# Fitting a nanobody loop to a DUF3846 domain

A surface that mixes oily side chains, charges and backbone groups asks a binder to cover the first without stranding the others. The site studied here, on a DUF3846 domain-containing protein from Hyphomicrobiales, posed that problem across helices, strands and loops. All structures, and all gains, losses or ties in binding, were computational estimates rather than measurements.

Target sequence: MMPGTMIFIDTDGHRDERTLKAAPKLEELQKMVGGYIQLVPLFSRVAHSSGMQKCVVLCNEDGKNLNMPLNREATRLWQLSAGKAPIQDVLVGPIVILFGDPSFMEAL

Starting nanobody: QVQLQESGGGLVAAGGSLRLSCAASGNSISDYVMGWYRQAPGKERELVASINLAGSTNYADSVKGRFTISRDNAKNTVYLAMASLKPEDTAVYYCAALRLPLPNLQIEGPESVQYWGQGTQVTVSS

In silico complex, binder last:
């Protein structure tokens, strides 16, 4: 199994990064975002110490309905990733960023 | 969202076969991991089989080689073919669905499930 990276960003700016040997378990992802998961559109690249990385980003499907707090850092990173497309929205609640070798990404 | 309706349960002799169906309405199941869970009296609901968006399947050890999950997205229906049935397979069988944005993740415990069917009774007699 090719390695991957999972970055957790909470609403208070707390950040946690892990190296993964396999795709993360669904229950762990649900627990990290606090509910059912949704893909963040136009959030497909992130700057990392290993270079610019093609990624997927997950958030809580119902975060706004649950009145989760603004995630200022996640929103900033989203706007940077979107490039030409203006983002007129914000991210709330914690997010998870996943990237890695092609085999890791294909296993998601 | 999604409504799930199971059918095909009933009474069958040990060694026999049944096919359960789960018809979905409200949304296409193509975006959903689908599964079958079962619950015997006095026991917790347990995963029997699942099939993810990519078509990859997973089975409980107790049913491997005897049960087959499949999906027909065009008919919005999921099936559980059950063969070589044993009395310990007696339970209410529930269809389950979870919307996922990633095709290769697998459903696990019942807490992950978003939508449940009403259940269909399967009784296997000696």
């Amino acid at each position: 199994m090719m390695p991957g990276t999972m970055i957790f960003i909470d609403t208070d700016g707390h950040r946690d990064e892990r190296t993964l040997k396999a795709a993360p378990k669904l229950e762990e992802l649900q627990k990290m975002v606090g509910g059912y998961i949704q893909l963040v559109p136009l959030f497909s690249r992130v700057a990392h110490s290993s270079g610019m990385q093609k990624c997927v980003v997950l958030c809580n499907e119902d975060g706004k309905n649950l009145n989760m707090p603004l995630n200022r850092e996640a929103t900033r990173l989203w706007q940077l990733s979107a490039g030409k497309a203006p983002i007129q929205d914000v991210l709330v609640g914690p997010i998870v960023i996943l990237f890695g070798d092609p085999s890791f990404m294909e296993a998601l | 969202q999604v409504q799930l309706q199971e059918s095909g349960g009933g009474l069958v002799a040990a060694g026999g076969s049944l096919r359960l169906s789960c018809a979905a309405s409200g949304n296409s199941i193509s975006d959903y991991v689908m599964g079958w869970y079962r619950q015997a009296p006095g026991k917790e609901r347990e995963l029997v089989a699942s099939i993810n968006l990519a078509g990859s399947t997973n089975y409980a050890d107790s049913v491997k080689g005897r049960f087959t999950i499949s999906r027909d997205n065009a008919k919005n229906t999921v099936y559980l073919a059950m063969a070589s049935l044993k009395p310990e397979d007696t339970a209410v069988y529930y269809c389950a669905a979870l919307r996922l944005p990633l095709p290769n993740l697998q459903i696990e415990g019942p807490e992950s499930v978003q939508y449940w069917g009403q259940g269909t009774q399967v009784t296997v007699s000696s």

Residues are numbered sequentially along each chain, not by an antibody scheme. The nanobody engaged the target through its CDR3 loop, where every edit lay unless noted. Each round modified the running best, initially the starting design.

## Round 1: P103->R and S112->K

Together, P103->R and S112->K yielded a binder predicted to grip the target far less firmly than the running best. Binder P103 had only grazed target L108, while S112 had hydrogen-bonded to target E27 and Q30. The variant had no reliable pose. Lysine might seem suited to a glutamate, but its length, or the loss of proline's rigidity, may have unsettled the loop. Both edits were dropped.

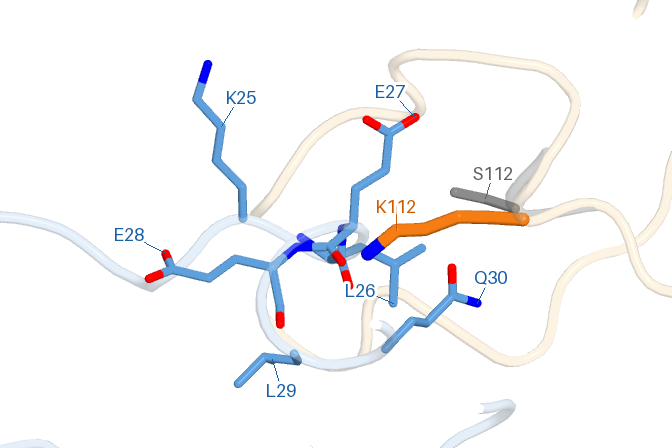
S112->K overlaid on the earlier pose near target E27 and Q30, with the old side chain gray, the new one orange and target residues blue. Throughout, dashed lines are the polar contacts of just the one model drawn; the text counts only contacts that most of the models share.

## Round 2: L98->H and L105->Q

Modeling suggested that, upon L98->H and L105->Q, the binder lost much of its affinity. Binder L98 had rested against target L26 and Y36, and L105 had brushed a nonpolar patch including target L26, L29 and I37. No convincing complex emerged, possibly because polar groups are costly to bury there. Neither edit was kept.

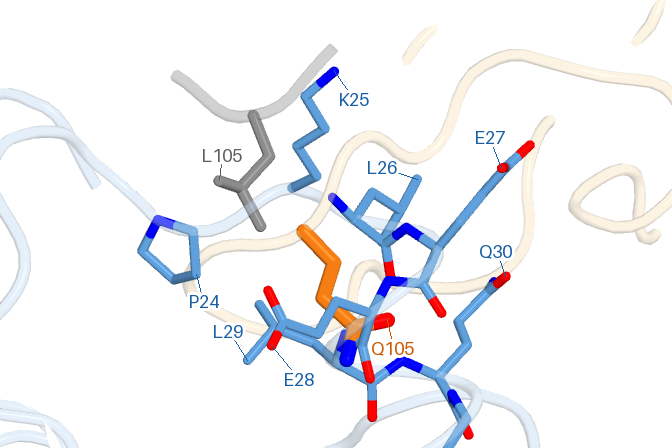
L105->Q overlaid on the earlier pose near target P24, L26 and L29.

## Round 3: L98->F and E108->Y

With L98->F and E108->Y in place, predicted binding was far weaker than for the running best. Binder L98 had met target L26 and Y36, while E108 had lain against target K25, close to the like-charged E27. Tyrosine removed that repulsion but also any attraction to the lysine, and both rings added bulk. The variant could not be placed with confidence and was discarded.

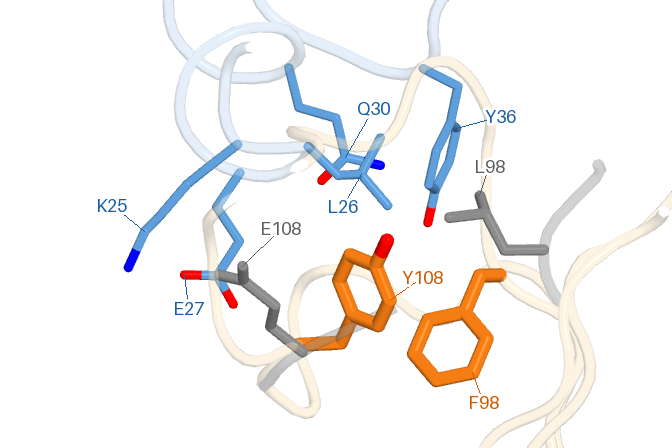
E108->Y and L98->F overlaid on the earlier pose near target K25, L26, E27 and Y36.

## Round 4: R99->Y and L102->R

With R99->Y and L102->R, the binder was predicted to hold the target much less firmly. Binder R99 had scarcely reached target E61, whereas L102 had nestled against target L58 and L108. The new pose was uncertain, but a charge among leucines was a plausible cause. The running best stood.

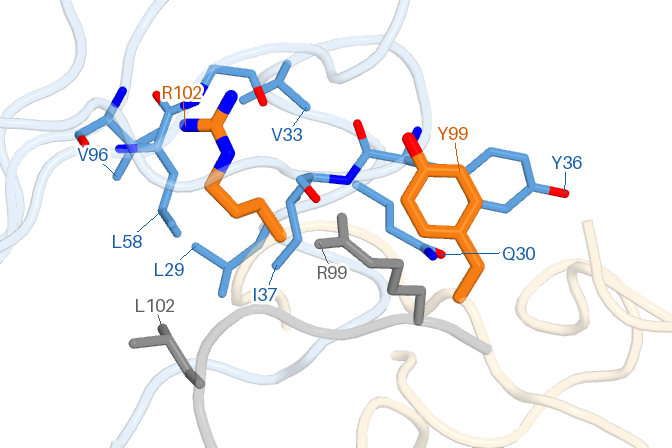
L102->R and R99->Y overlaid on the earlier pose near target Y36, I37 and L58.

## Round 5: L98->V and L100->T

Versus the running best, the L98->V and L100->T variant was predicted to be the stronger binder. Both smaller side chains still met target L26, though binder V98 gave up target Y36 and T100 gave up target I37. Elsewhere, binder L105 settled against target L26, S112 leaned on target E27, and E108 left E27 and formed a salt bridge with target K25. Trimming may have let the loop seat better. Both edits were carried forward.

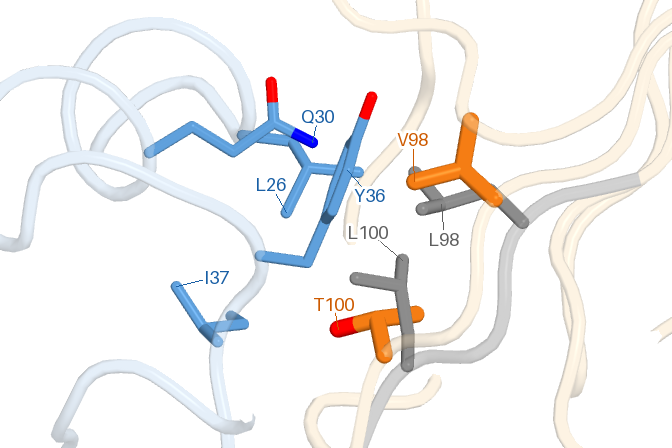
L98->V and L100->T beside target L26, Y36 and I37.

## Round 6: P101->I and L105->Q

The predicted affinity of the P101->I and L105->Q variant sank far below the running best. Binder P101 had lain along the target strand at I37, Q38 and L39, and L105 against target L26 and L108. No dependable pose remained. Freeing the proline's backbone or placing an amide among leucines could each have been responsible. Both edits were dropped.

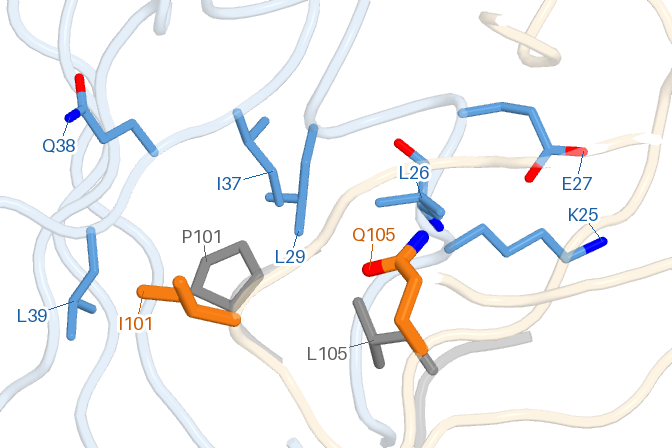
L105->Q and P101->I overlaid on the earlier pose near target L26, I37, Q38 and L39.

## Round 7: L102->I and N104->M

L102->I with N104->M yielded a binder expected to grip far less firmly than the running best. Binder I102 still reached target L58 and L108. M104 stayed against target A107 and L108 but lost the asparagine's hydrogen bonds to the backbone of target E106 and L108, along with the main-chain bond to L108. Binder T100 also left target L26, and G109 lost its backbone bond to target E27. Nonpolar contact apparently could not replace these interactions, and the pair was rejected.

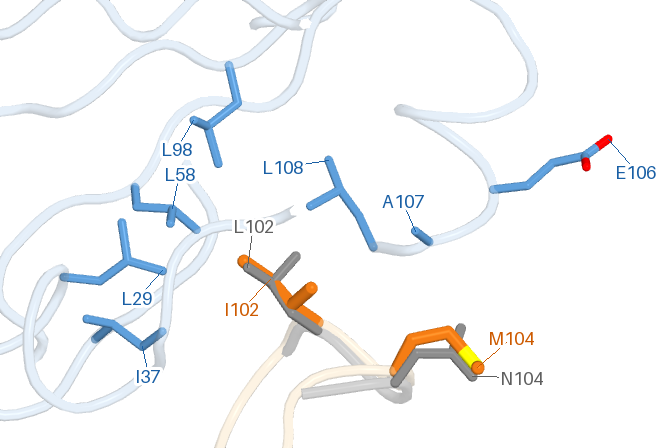
L102->I and N104->M beside target L58, E106, A107 and L108.

## Round 8: V98->I and L105->F

Modeling suggested that, upon V98->I and L105->F, the binder suffered a large loss of affinity. Binder I98 added target Y36 to its contact with L26, and F105 added target L29 to L26 and L108, while T100 slipped off L26. These contacts did not explain the drop, although crowding around target L26 was possible. Neither edit was kept.

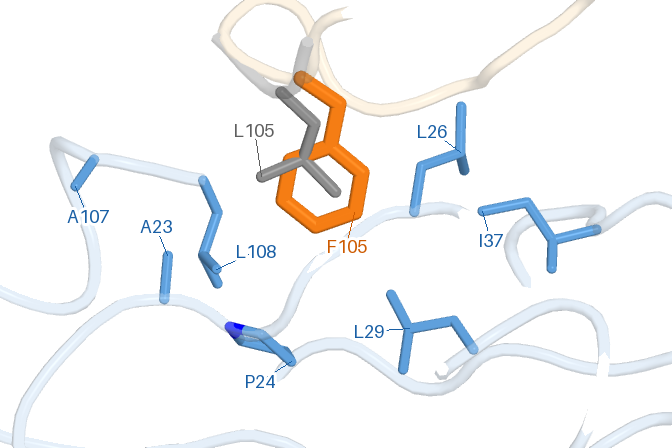
L105->F beside target L26, L29 and L108.

## Round 9: N104->V and Q114->L

With N104->V and Q114->L in place, computed binding was much weaker than for the running best. Binder N104 had bonded to the backbone of target E106 and L108, and Q114 had rested on target Y36 while hydrogen-bonding to E61. Neither new side chain could form hydrogen bonds, which may be why no trustworthy pose was found. The running best stood.

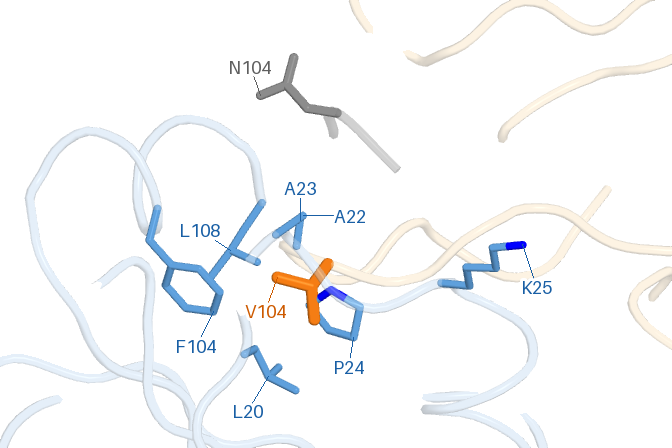
N104->V overlaid on the earlier pose near target A23, P24 and L108.

## Round 10: L102->G and E111->R

With L102->G and E111->R, the modeled binder held the target far less firmly, and its position became uncertain. Binder E111 had made no lasting contact, whereas L102 had covered target L58 and L108. Glycine would leave those leucines uncovered and loosen the loop, the likelier explanation, though the charge reversal could have contributed. Both edits were dropped.

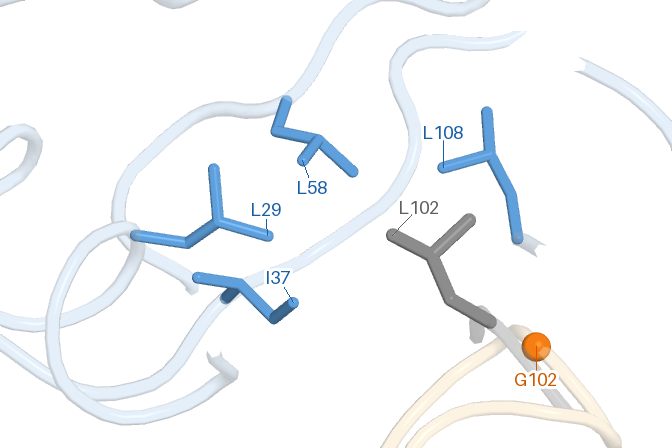
L102->G overlaid on the earlier pose near target I37, L58 and L108.

## Round 11: N104->F and L105->I

Versus the running best, the N104->F and L105->I variant was predicted to be the weaker binder. Binder F104 kept contact with target A107 and L108 and the main-chain bond to L108, but lost the side-chain hydrogen bonds. I105 retained target L26 without L108, while V98 gained target Y36. The surviving main-chain bond may have made the decline milder than in round 7. The pair was rejected.

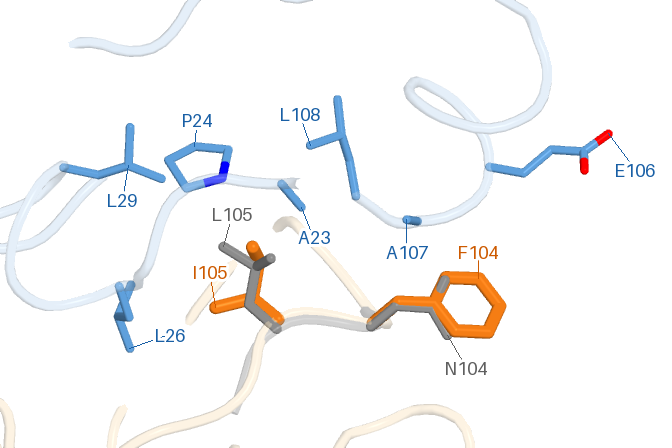
L105->I and N104->F beside target L26, E106, A107 and L108.

## Round 12: V33->A and I107->L

The predicted affinity of the V33->A and I107->L variant rose above the running best. Binder position 33, in CDR1, had no persistent target contact before or after. Binder I107 had skimmed target L26 and E27, and L107 made no stable contact. Binder V98 gained target Y36, while T100 lost target L26 and G109 its bond to target E27. The contacts offered no clear explanation, so the effect may have come through loop shape. Both edits were carried forward.

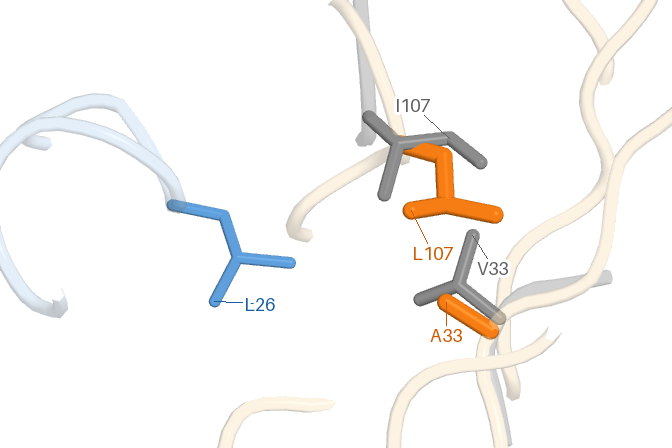
I107->L and V33->A with target L26.

## Round 13: G109->T and S112->R

G109->T with S112->R yielded a binder predicted to grip much less firmly than the running best. Binder G109 had lightly touched target E27, and S112 had rested on it with a backbone hydrogen bond to target Q30. The pose became unreliable. As in round 1, a long cation at 112 may not have fitted against this helix, or the loop may have needed glycine's flexibility. Neither edit was kept.

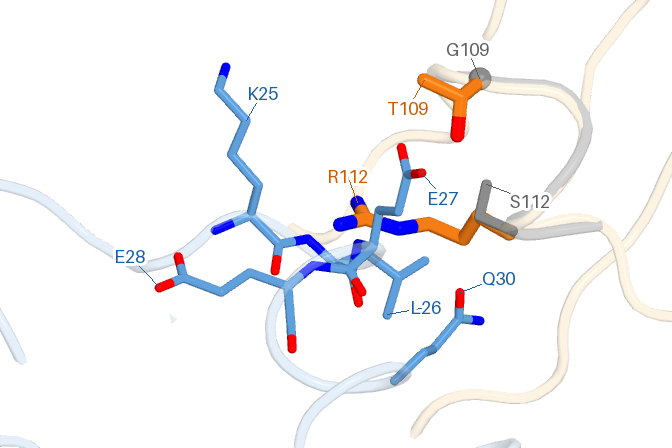
S112->R and G109->T overlaid on the earlier pose near target E27 and Q30.

## Round 14: A33->V and V98->L

Modeling suggested that, upon A33->V and V98->L, the binder lost affinity. Both edits restored starting residues. Binder V33 grazed target L26 where alanine had made no lasting contact, and L98 met target L26 and Y36 just as valine had. The contacts revealed little, but the result was consistent with limited room near L26. The running best stood.

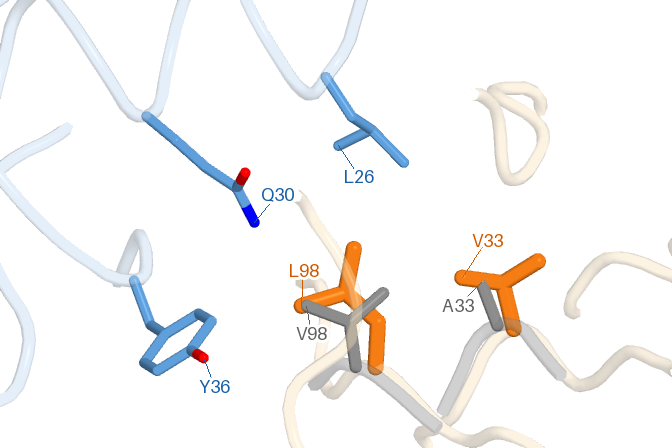
V98->L and A33->V beside target L26 and Y36.

## Round 15: V98->E and L102->I

With V98->E and L102->I in place, binding was expected to be far weaker than for the running best. Binder V98 had lain against target L26 and Y36, and L102 against target I37, L58 and L108. No credible pose resulted. Burying a carboxylate was a likely cost, although I102 had also featured in round 7's decline. Both edits were dropped.

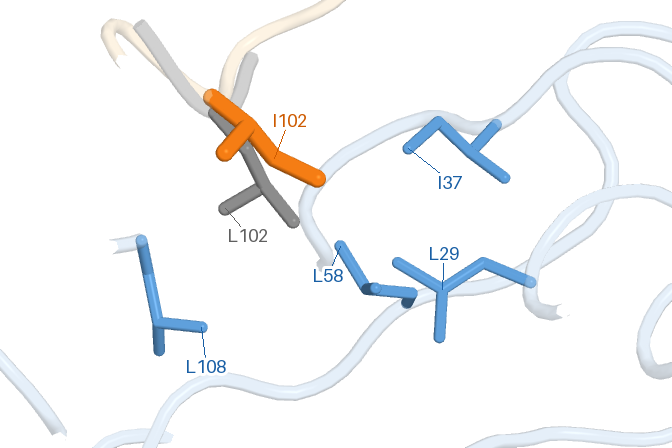
L102->I overlaid on the earlier pose near target I37, L58 and L108.

## Round 16: L102->V and L105->F

With L102->V and L105->F, the binder was predicted to hold the target far less firmly and had no well-defined pose. Binder L102 had spanned target I37, L58 and L108, and L105 had touched target L26. Both replacements were nonpolar, pointing to shape: valine may have been too short, or phenylalanine too broad. The pair was rejected.

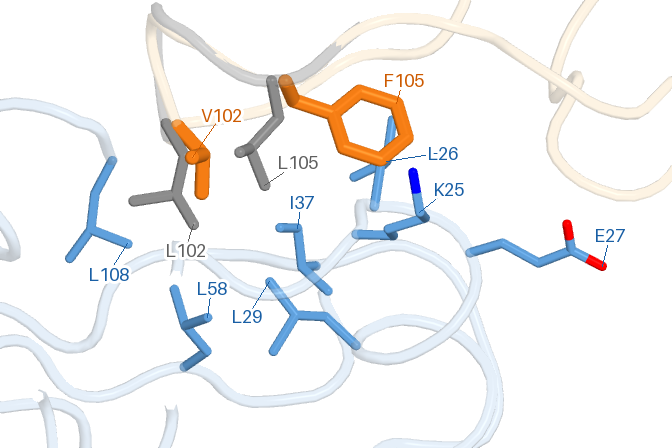
L105->F and L102->V overlaid on the earlier pose near target L26, I37, L58 and L108.

## Round 17: V98->L and V113->W

Versus the running best, the V98->L and V113->W variant was predicted to be a much weaker binder. Binder L98 kept target Y36 but lost L26, and W113 preserved valine's backbone bond to Y36 without adding packing. Binder L107 gained target L26, S112 gained a hydrogen bond to target Q30, and E111 moved away from the like-charged target E27. These mostly favorable shifts did not account for the loss, though the added bulk might have. Neither edit was kept.

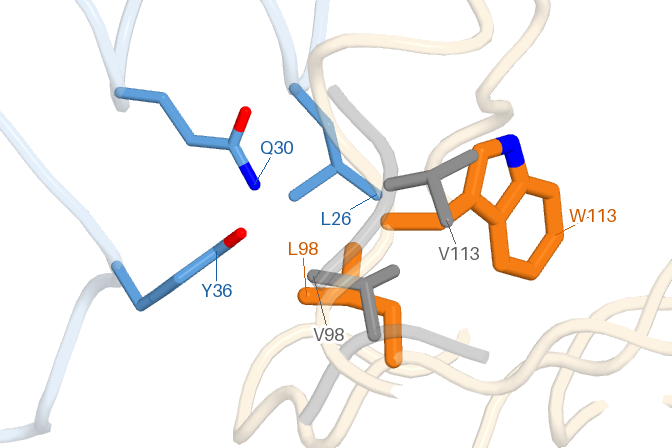
V98->L and V113->W beside target L26, Q30 and Y36.

## The resulting design

The overall best came from round 12 and carried V33->A, L98->V, L100->T and I107->L. It had a confidently modeled interface and was predicted to bind far better than the start.

Final nanobody: QVQLQESGGGLVAAGGSLRLSCAASGNSISDYAMGWYRQAPGKERELVASINLAGSTNYADSVKGRFTISRDNAKNTVYLAMASLKPEDTAVYYCAAVRTPLPNLQLEGPESVQYWGQGTQVTVSS

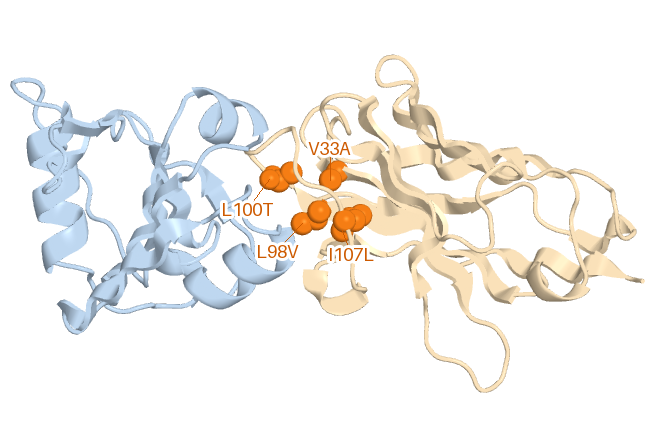
The whole final complex, with the target pale blue, the binder pale orange and side chains that differ from the start as orange spheres.

## What this target wants

Because edits came in pairs, individual preferences remain inferences. The predictions favored a nonpolar CDR3 core of modest size: binder V98 against target L26 and Y36, P101 along target I37 to L39, L102 against target I37, L58 and L108, and L105 on target L26. Smaller residues at binder 33 and 100 accompanied the gains.

Around that core, they favored hydrogen bonds: the amide of binder N104 to the backbone of target E106 and L108, the amide of Q114 to target E61, and the backbones of S112 and V113 to target Q30 and Y36, respectively. Binder E108 lay against target K25, though both it and E111 remained near the like-charged target E27.

The predictions disfavored variants with polar, charged or aromatic residues in the core, nonpolar replacements for binder N104, or long cations at binder 112. Even conservative swaps at binder 102 and 105 appeared only in variants predicted to be weaker, suggesting that this site rewards a close fit more than added bulk.